The target is a pyridoxamine 5'-phosphate oxidase N-terminal domain-containing protein from unclassified Candidatus Gracilibacteria.

Target sequence: MEYTAILYELLSGNTYLSLATADENGTPWASPVVYEFDETQGNLFFISAPDSRHIRNISKNPTVAFSIYNSAQTVGNAFGIQGSGRVEEVDSMDMPAELRSSLLSKVSMIVLNRSHRFYKIMIDEIYLPHAERWKNDKPLRILVMKNNKNNP

Starting minibinder sequence: SDRERIARRMKADPDLQRMIRTEPNLQRALAISVEERLRAAGRTGDPAARRRLMRDQILRVAEVYLGIR

Computed backbone of the complex, before any changes:
């Protein structure tokens, strides 16, 4: 099983991630955001209004979790991404130009109505479901990406 | 406050100018946004209002693209 290839198919085949944030008290919030994946650096980018609840949460607590999956797939055989990381606002001009343009193209209607900024998820971990997870001697998930958390 | 600064930086960025000129989703969004604003203002037959609104919306795109606060 080529888990890296499955990961890239999931990332390229979806438009939204579900971003899990929490405020300074640990109260969770889930937000769908349009994303792009930077294969070169292993980062996710998204665009959001700076006054949104998930961005207010991130300003106090930058630690996040996220999931990516096709919600229309058949139950029982679905693969999805579970991951964690940290978020920071990025200067749009420091992003790969094609990702900046792709994000802006995908969200063109919403940016015309409200101010938006770009954000990067510095990925700490990504897991996929184990292909044979129904077997007792197999784990439920497999780690497919792990990065050093000491980098802010 | 910085519409002139945004306009100057937009003119200095050929990639942004190309995106505005040619990207189909953005062109559609700009057209829809301008027409809705013209209709709300009762100015659908006013070419000068259309030009002003289009410029306003293009500058909003440029602000986001360039990261101007």
């Amino acid at each position: 099983m080529e888990y890296t290839a499955i990961l890239y198919e999931l990332l390229s085949g979806n438009t939204y991630l579900s971003l899990a944030t929490a405020d300074e008290n640990g109260t969770p919030w889930a937000s769908p955001v349009v994303y792009e994946f930077d294969e070169t650096q292993g980062n996710l980018f998204f665009i959001s209004a700076p006054d949104s609840r998930h961005i207010r949460n991130i300003s106090k607590n930058p630690t996040v979790a996220f999931s990516i999956y096709n919600s229309a797939q058949t139950v029982g055989n679905a693969f999805g991404i579970q991951g964690s990381g940290r978020v920071e606002e990025v200067d749009s001009m420091d992003m790969p130009a094609e990702l900046r343009s792709s994000l802006l193209s995908k969200v063109s209607m919403i940016v015309l109505n409200r101010s938006h900024r770009f954000y990067k998820i510095m990925i700490d971990e990504i897991y996929l479901p184990h292909a044979e997870r129904w077997k007792n001697d197999k784990p439920l998930r497999i780690l497919v990406m792990k990065n050093n958390k000491n980098n802010p | 406050s910085d519409r002139e600064r945004i306009a100057r930086r937009m003119k200095a960025d050929p990639d942004l100018q190309r995106m505005i000129r040619t990207e189909p989703n953005l062109q559609r969004a700009l057209a829809i946004s301008v027409e809705e604003r013209l209709r709300a203002a009762g100015r659908t037959g006013d070419p000068a209002a259309r030009r002003r609104l289009m410029r306003d919306q293009i500058l909003r795109v440029a602000e986001v693209y360039l990261g101007i606060r």

No experiment stands behind the structures or binding outcomes given here; all were computed.

The first step was Leu26Glu, in the binder's third helix, where leucine grazed the target's Ser108. The edit was predicted to hinder binding greatly, and the starting design remained the parent sequence. No reliable bound arrangement emerged, perhaps because a charge was costly to bury there.

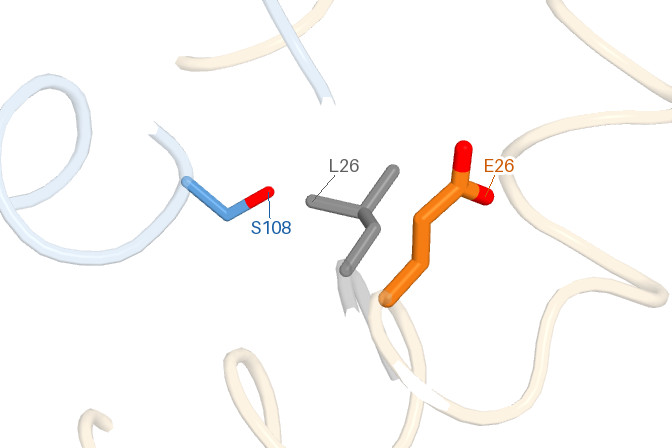
Leu26Glu laid onto the earlier pose near the target's Ser108, with the old side chain gray, the new one orange and target residues blue. Each close-up shows one of several predicted models, with close polar atoms joined by dashes; the discussion ignores those that don't recur across predictions.

Step 2 made Met19Phe in the second helix, where methionine lay against the target's Ser101, Leu104 and Ser105. In the modelled complex, the variant bound more favorably, and it became the parent sequence. Phenylalanine kept those partners, while binder Val64 reached target His116. The rigid ring probably covered this helical surface better than a flexible chain.

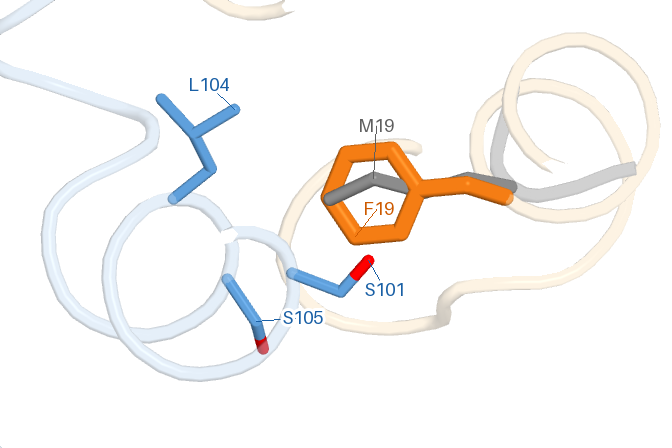
Met19Phe with the target's Ser101, Leu104 and Ser105.

Step 3 made Leu53Val at a fourth-helix position with no lasting target contact. The predicted result was approximate parity with the parent sequence, which was retained. Valine also stayed clear of the target, which likely explained the indifference.

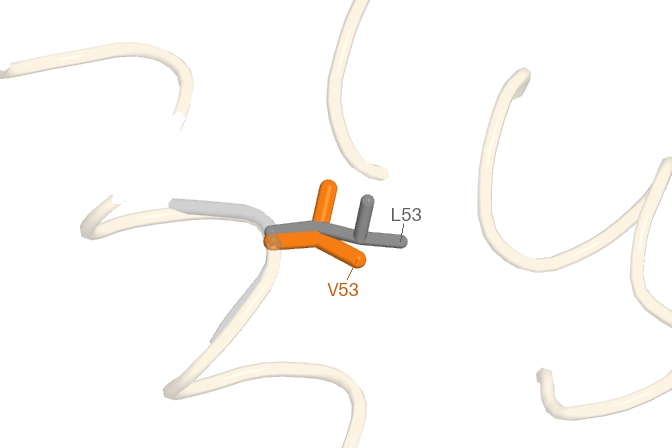
Leu53Val, with no target residue near enough to draw.

Step 4 combined Asp13Glu, Ile32Gln, Leu53Val and Gln57His. Loop residue Asp13 brushed target Met93, Ile32 packed against target Met109, Leu53 had no partner, and Gln57 rested on target Leu112 and hydrogen-bonded to its backbone. Predicted binding improved, and all four edits were carried forward.

Glu13 and Gln32 kept the old contacts, Val53 made none, and His57 kept only the packing. Binder Leu26 engaged target Ser108 and binder Arg60 reached target Ser115, although the binder lost further contacts with target Leu112. No single edit could be credited, and Leu53Val alone had been neutral.

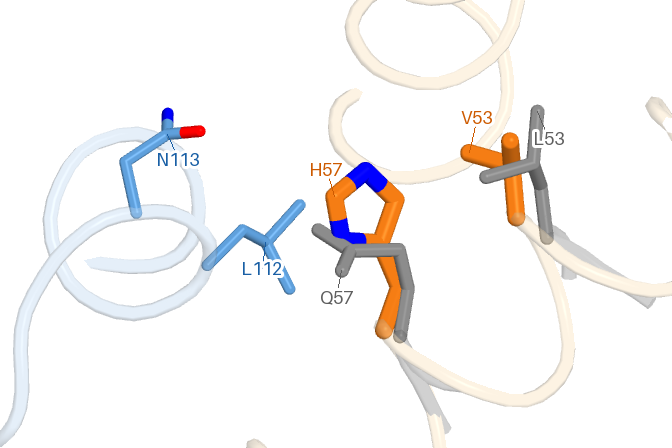
Gln57His and Leu53Val, shown with the target's Leu112 and Asn113.

Step 5 paired Asn25His with Tyr65Asn. Asn25 hydrogen-bonded to target Ser105, while Tyr65 packed against the target's Met93, Arg100 and Leu104 and hydrogen-bonded to Arg100 and, through its backbone, Ser92. Computed affinity fell sharply, and the pair was discarded. The complex could not be modelled with confidence; losing the broad aromatic ring was a plausible cause, though not an isolated one.

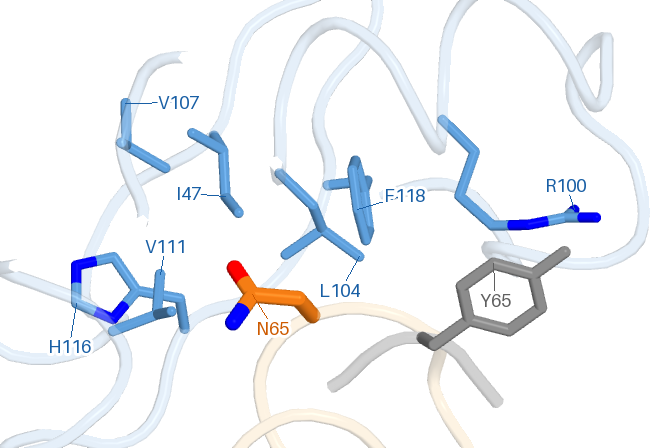
Tyr65Asn laid onto the earlier pose, with target residues including Arg100, Leu104 and Phe118.

Step 6 introduced Leu26Met, Arg37Asp, Gly67Thr and Arg69Gly. Leu26 contacted target Ser108, Arg37 hydrogen-bonded to target Asn113, the Gly67 backbone bonded to target Ser92, and Arg69 lay near the similarly charged target Arg117. Together the edits were predicted to weaken binding severely, and none was kept. No dependable pose remained. Shortening and reversing the charge of residue 37, or stiffening the tail at 67, might have contributed.

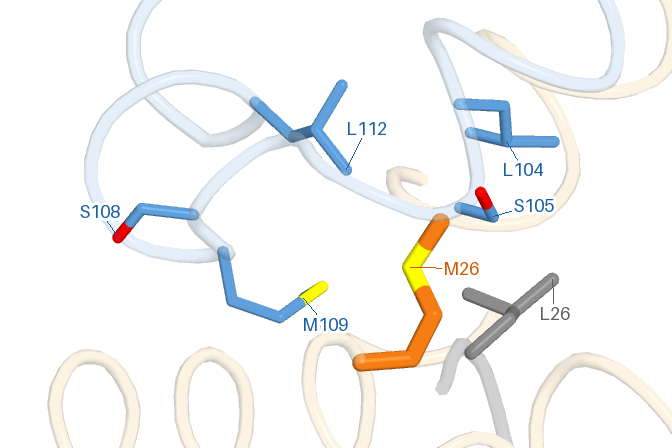
Leu26Met with the target's Leu104, Ser105, Ser108, Met109 and Leu112.

Step 7 comprised Phe19Tyr, His57Asn, Leu66Val and Arg69Asp. On the target, Phe19 covered Ser101, Leu104 and Ser105, His57 touched Leu112, Leu66 met Ser92 and Met93, and Arg69 neighbored Arg117. The modelled variant bound far less favorably than the parent sequence and was dropped. Its placement was uncertain, so any benefit of an acid near target Arg117 could not be judged.

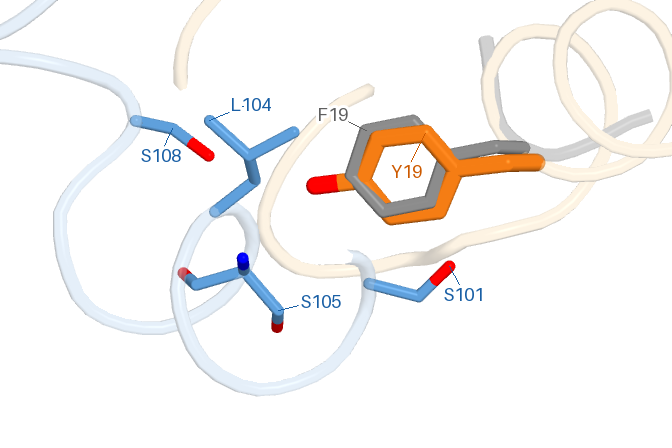
Phe19Tyr with the target's Ser101, Leu104, Ser105 and Ser108.

Step 8 made Leu26Ala, Glu63Arg, Tyr65Phe and Gly67Phe. Leu26 met target Ser108, Glu63 skimmed target Ser115, Tyr65 lay across the target's Met93, Arg100 and Leu104, and Gly67 bonded to target Ser92. The predicted result was a large loss, leaving the parent sequence in place. No convincing complex formed in the model. Removing the tyrosine hydroxyl or crowding the glycine site could have been responsible.

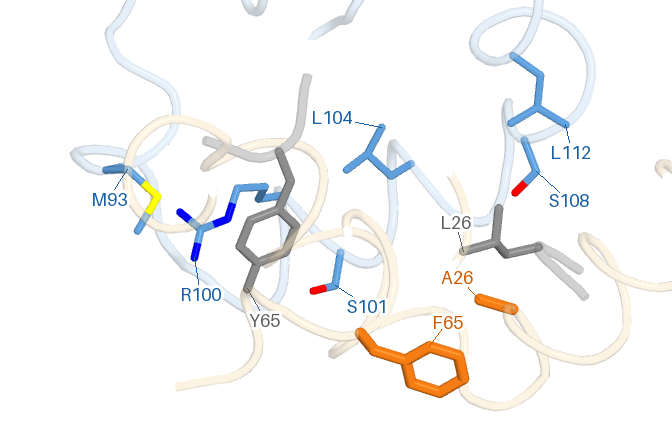
Tyr65Phe and Leu26Ala laid onto the earlier pose, with target residues including Arg100, Leu104 and Ser108.

Step 9 joined Glu23Asp to Leu30Met. Loop residue Glu23 touched and hydrogen-bonded to target Ser105, and Leu30, in the third helix, leaned on target Leu112. Modelled binding improved, giving a new parent sequence.

Both replacements kept their contacts. Binder Asn25 now also packed against target Ser105, and binder Arg37 regained a hydrogen bond to the target Leu112 backbone, while binder Leu66 lost its bond to target Ser92. A shorter acid and a more pliable nonpolar chain may have let the surfaces settle together, but their contributions were not separated.

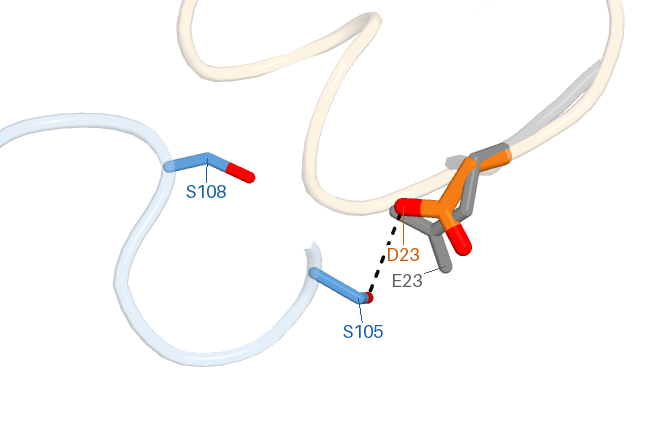
Glu23Asp with the target's Ser105 and Ser108.

Step 10 tested Arg60Tyr with Leu66Asn, both in the fourth helix. Arg60 stretched along the target's Val111, Leu112, Arg114 and Ser115, and Leu66 packed against target Met93. Expected affinity went down steeply, and neither edit was retained. No trustworthy pose was found. A stiff ring might not have followed arginine's path, and a polar amide was probably a poor partner for methionine.

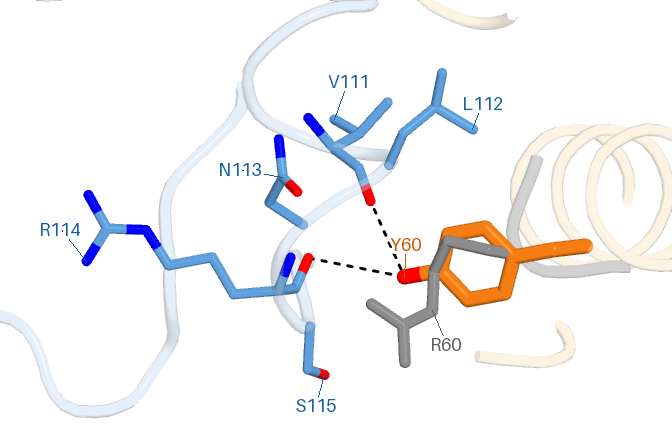
Arg60Tyr with target residues Val111 through Ser115.

Step 11 made Leu26Ala, Ala29Lys, Glu36Lys and Val64Leu. On the target, Leu26 grazed Ser108, Ala29 fitted against Ser108 and Met109, Glu36 brushed Met109, and Val64 touched Leu104, His116 and Phe118. The set was predicted to hinder binding strongly and was rejected.

Ala26 and Lys36 had no steady partners, Lys29 lost target Met109, and Leu64 exchanged target Phe118 for Ile47. Binder Met30, Gln32 and Arg37 also lost contacts, suggesting that the third helix had shifted, perhaps to accommodate lysine at 29.

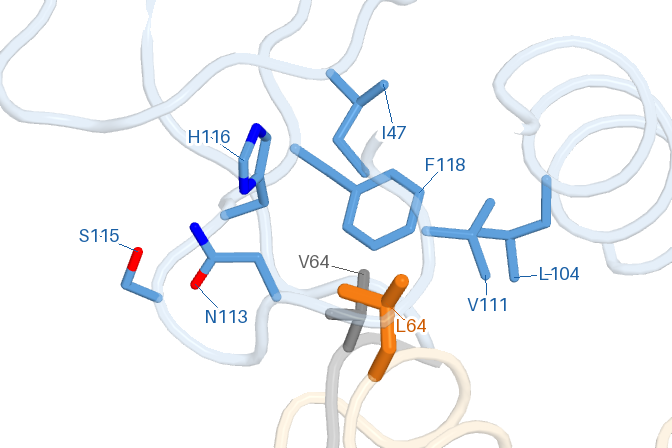
Val64Leu with target residues including Ile47, Leu104, His116 and Phe118.

Step 12 was His57Glu, replacing a ring that rested on target Leu112. In the computed complex, the variant bound much less favorably, so histidine stayed. Glutamate made no lasting contact, binder Arg60 left the target's Leu112 and Ser115, and binder Arg37 lost its bond to target Asn113. Unlike glutamine or histidine, an acid seemed ill suited to this nonpolar spot, and it may have diverted the arginines.

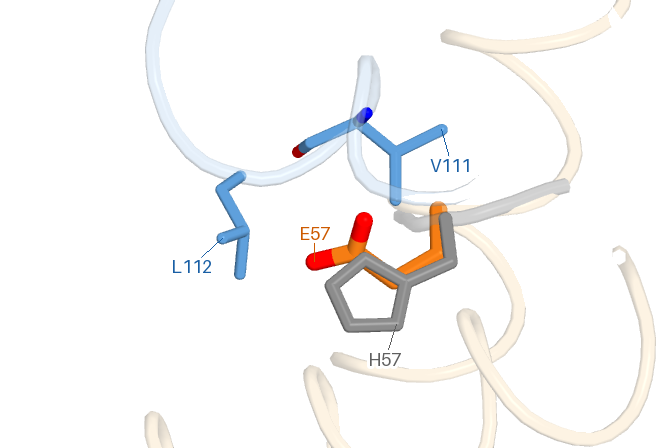
His57Glu with the target's Val111 and Leu112.

Step 13 paired Phe19Tyr with Arg60Lys. Phe19 covered the target's Ser101, Leu104 and Ser105, and Arg60 spanned its Val111, Leu112, Arg114 and Ser115. The prediction was a loss relative to the parent sequence, which stood. Tyr19 hydrogen-bonded to the target Ser105 backbone and Lys60 to target Ser115, but their packing shrank to target Leu104 and Leu112, respectively. The new bonds apparently did not repay the lost coverage.

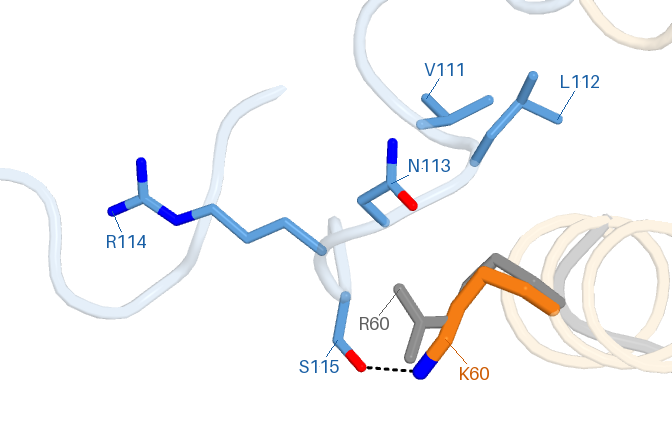
Arg60Lys with target residues Val111 through Ser115.

Step 14 combined Leu26Met and Leu66Ala. Leu26 only skimmed target Ser108, whereas Leu66 lay against target Met93. Predicted binding was badly impaired, and the pair was set aside. Met26 reached the target's Leu104, Ser108 and Leu112, but Ala66 scarcely met target Met93, and binder Tyr65 lost it too. Uncovering that methionine may have outweighed the added contacts, or Met26 may itself have fitted poorly.

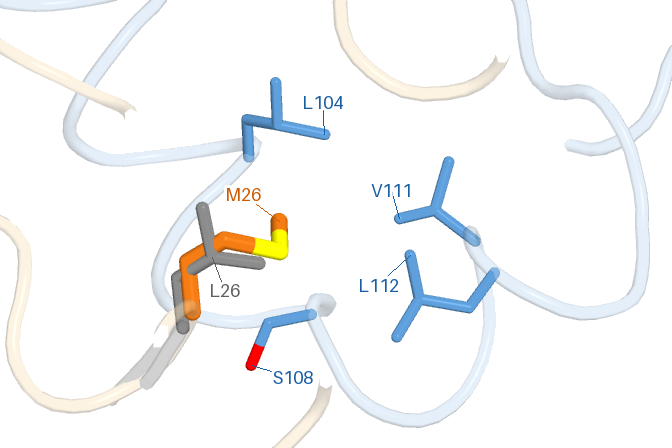
Leu26Met with the target's Leu104, Ser108, Val111 and Leu112.

Step 15 made Glu13Arg, at a loop position that lightly touched target Met93. Computed affinity dropped markedly, and glutamate was retained. Arg13 sat close to target Arg100, and binder Val64 lost target Leu104. Repulsion between the arginines was the likely cause, consistent with the tolerance of both aspartate and glutamate here.

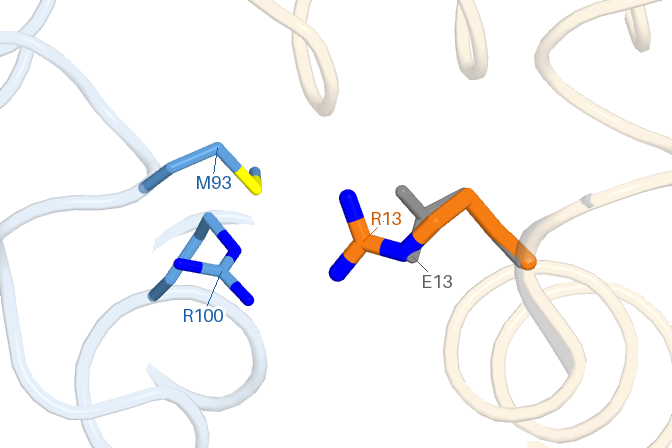
Glu13Arg with the target's Met93 and Arg100.

Step 16 introduced Asn25Ala, Leu26Val, Glu63Asp and Tyr65Phe. On the target, Asn25 bonded to Ser105, Leu26 and Glu63 grazed Ser108 and Ser115, respectively, and Tyr65 met Ser92, Met93, Arg100 and Leu104. These edits were predicted to hinder binding greatly and were not adopted. The pose was too uncertain to assign a cause, although alanine could not have preserved the side-chain bond to target Ser105.

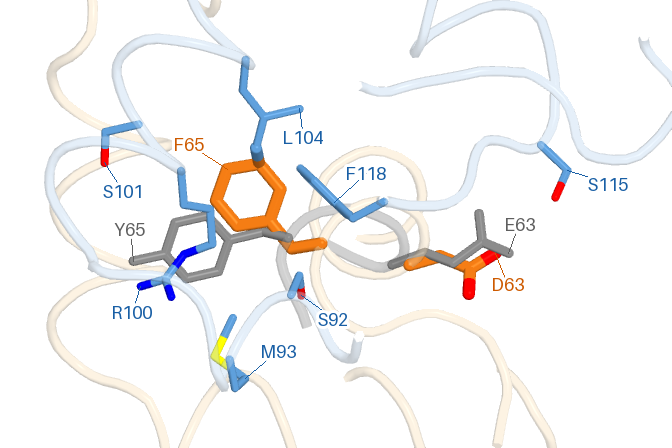
Tyr65Phe and Glu63Asp with target residues including Met93, Arg100, Leu104 and Ser115.

Step 17 was Gln32Ala, where glutamine packed against target Met109. The modelled variant bound about as favorably as the parent sequence, which was kept. Alanine gave up the contact, suggesting that it had contributed little.

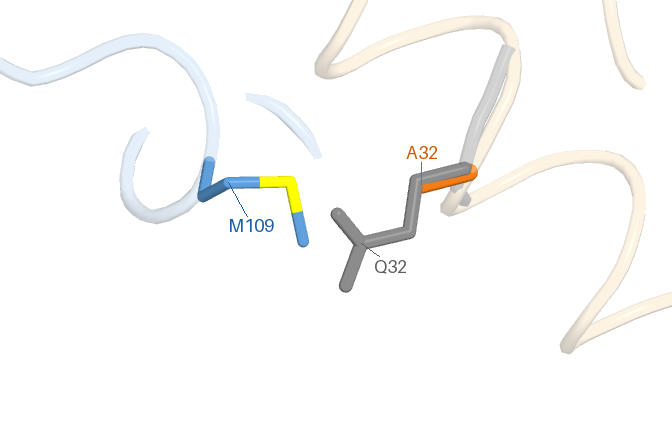
Gln32Ala with the target's Met109.

The best design was the one from step 9, carrying Asp13Glu, Met19Phe, Glu23Asp, Leu30Met, Ile32Gln, Leu53Val and Gln57His. It was predicted to bind far better than the starting design, with a confidently modelled interface.

Final sequence: SDRERIARRMKAEPDLQRFIRTDPNLQRAMAQSVEERLRAAGRTGDPAARRRVMRDHILRVAEVYLGIR

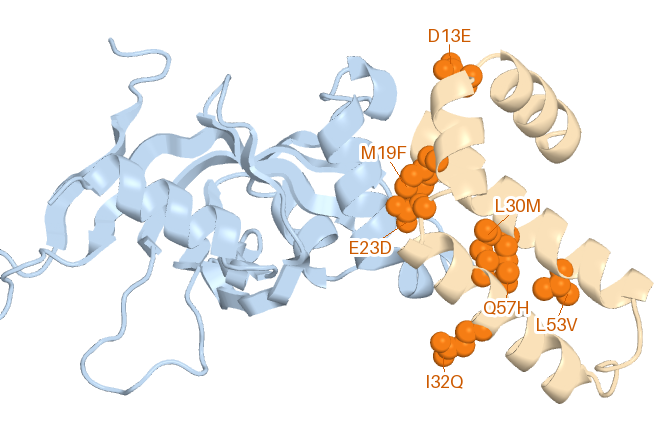
The final complex, with the target pale blue, the binder pale orange and side chains that differ from the start as orange spheres.

Overall, the predictions favored close coverage of the target's helical surface from Ser101 to Leu112. Single edits supported phenylalanine at binder position 19 against target Leu104, histidine over glutamate at 57 against target Leu112, and an acid over arginine at 13 near target Arg100. They also argued against an acid at 26, where leucine was never bettered. Positions 32 and 53 tolerated smaller side chains.

Combined edits and the final contacts suggested further preferences: short hydrogen-bonding residues at 23 and 25 for target Ser105, a small residue at 29, methionine at 30, and long arginines at 37 and 60 around target Leu112. Val64, Tyr65 and Leu66 supplied nonpolar and aromatic cover for the target's Met93, Leu104 and Phe118. In the tail, Gly67 bonded to target Ser92 and Arg69 formed a salt bridge with target Glu89. The predictions disfavored placing acids against nonpolar surface, bringing positive charge toward target Arg100, and trading broad packing for isolated hydrogen bonds.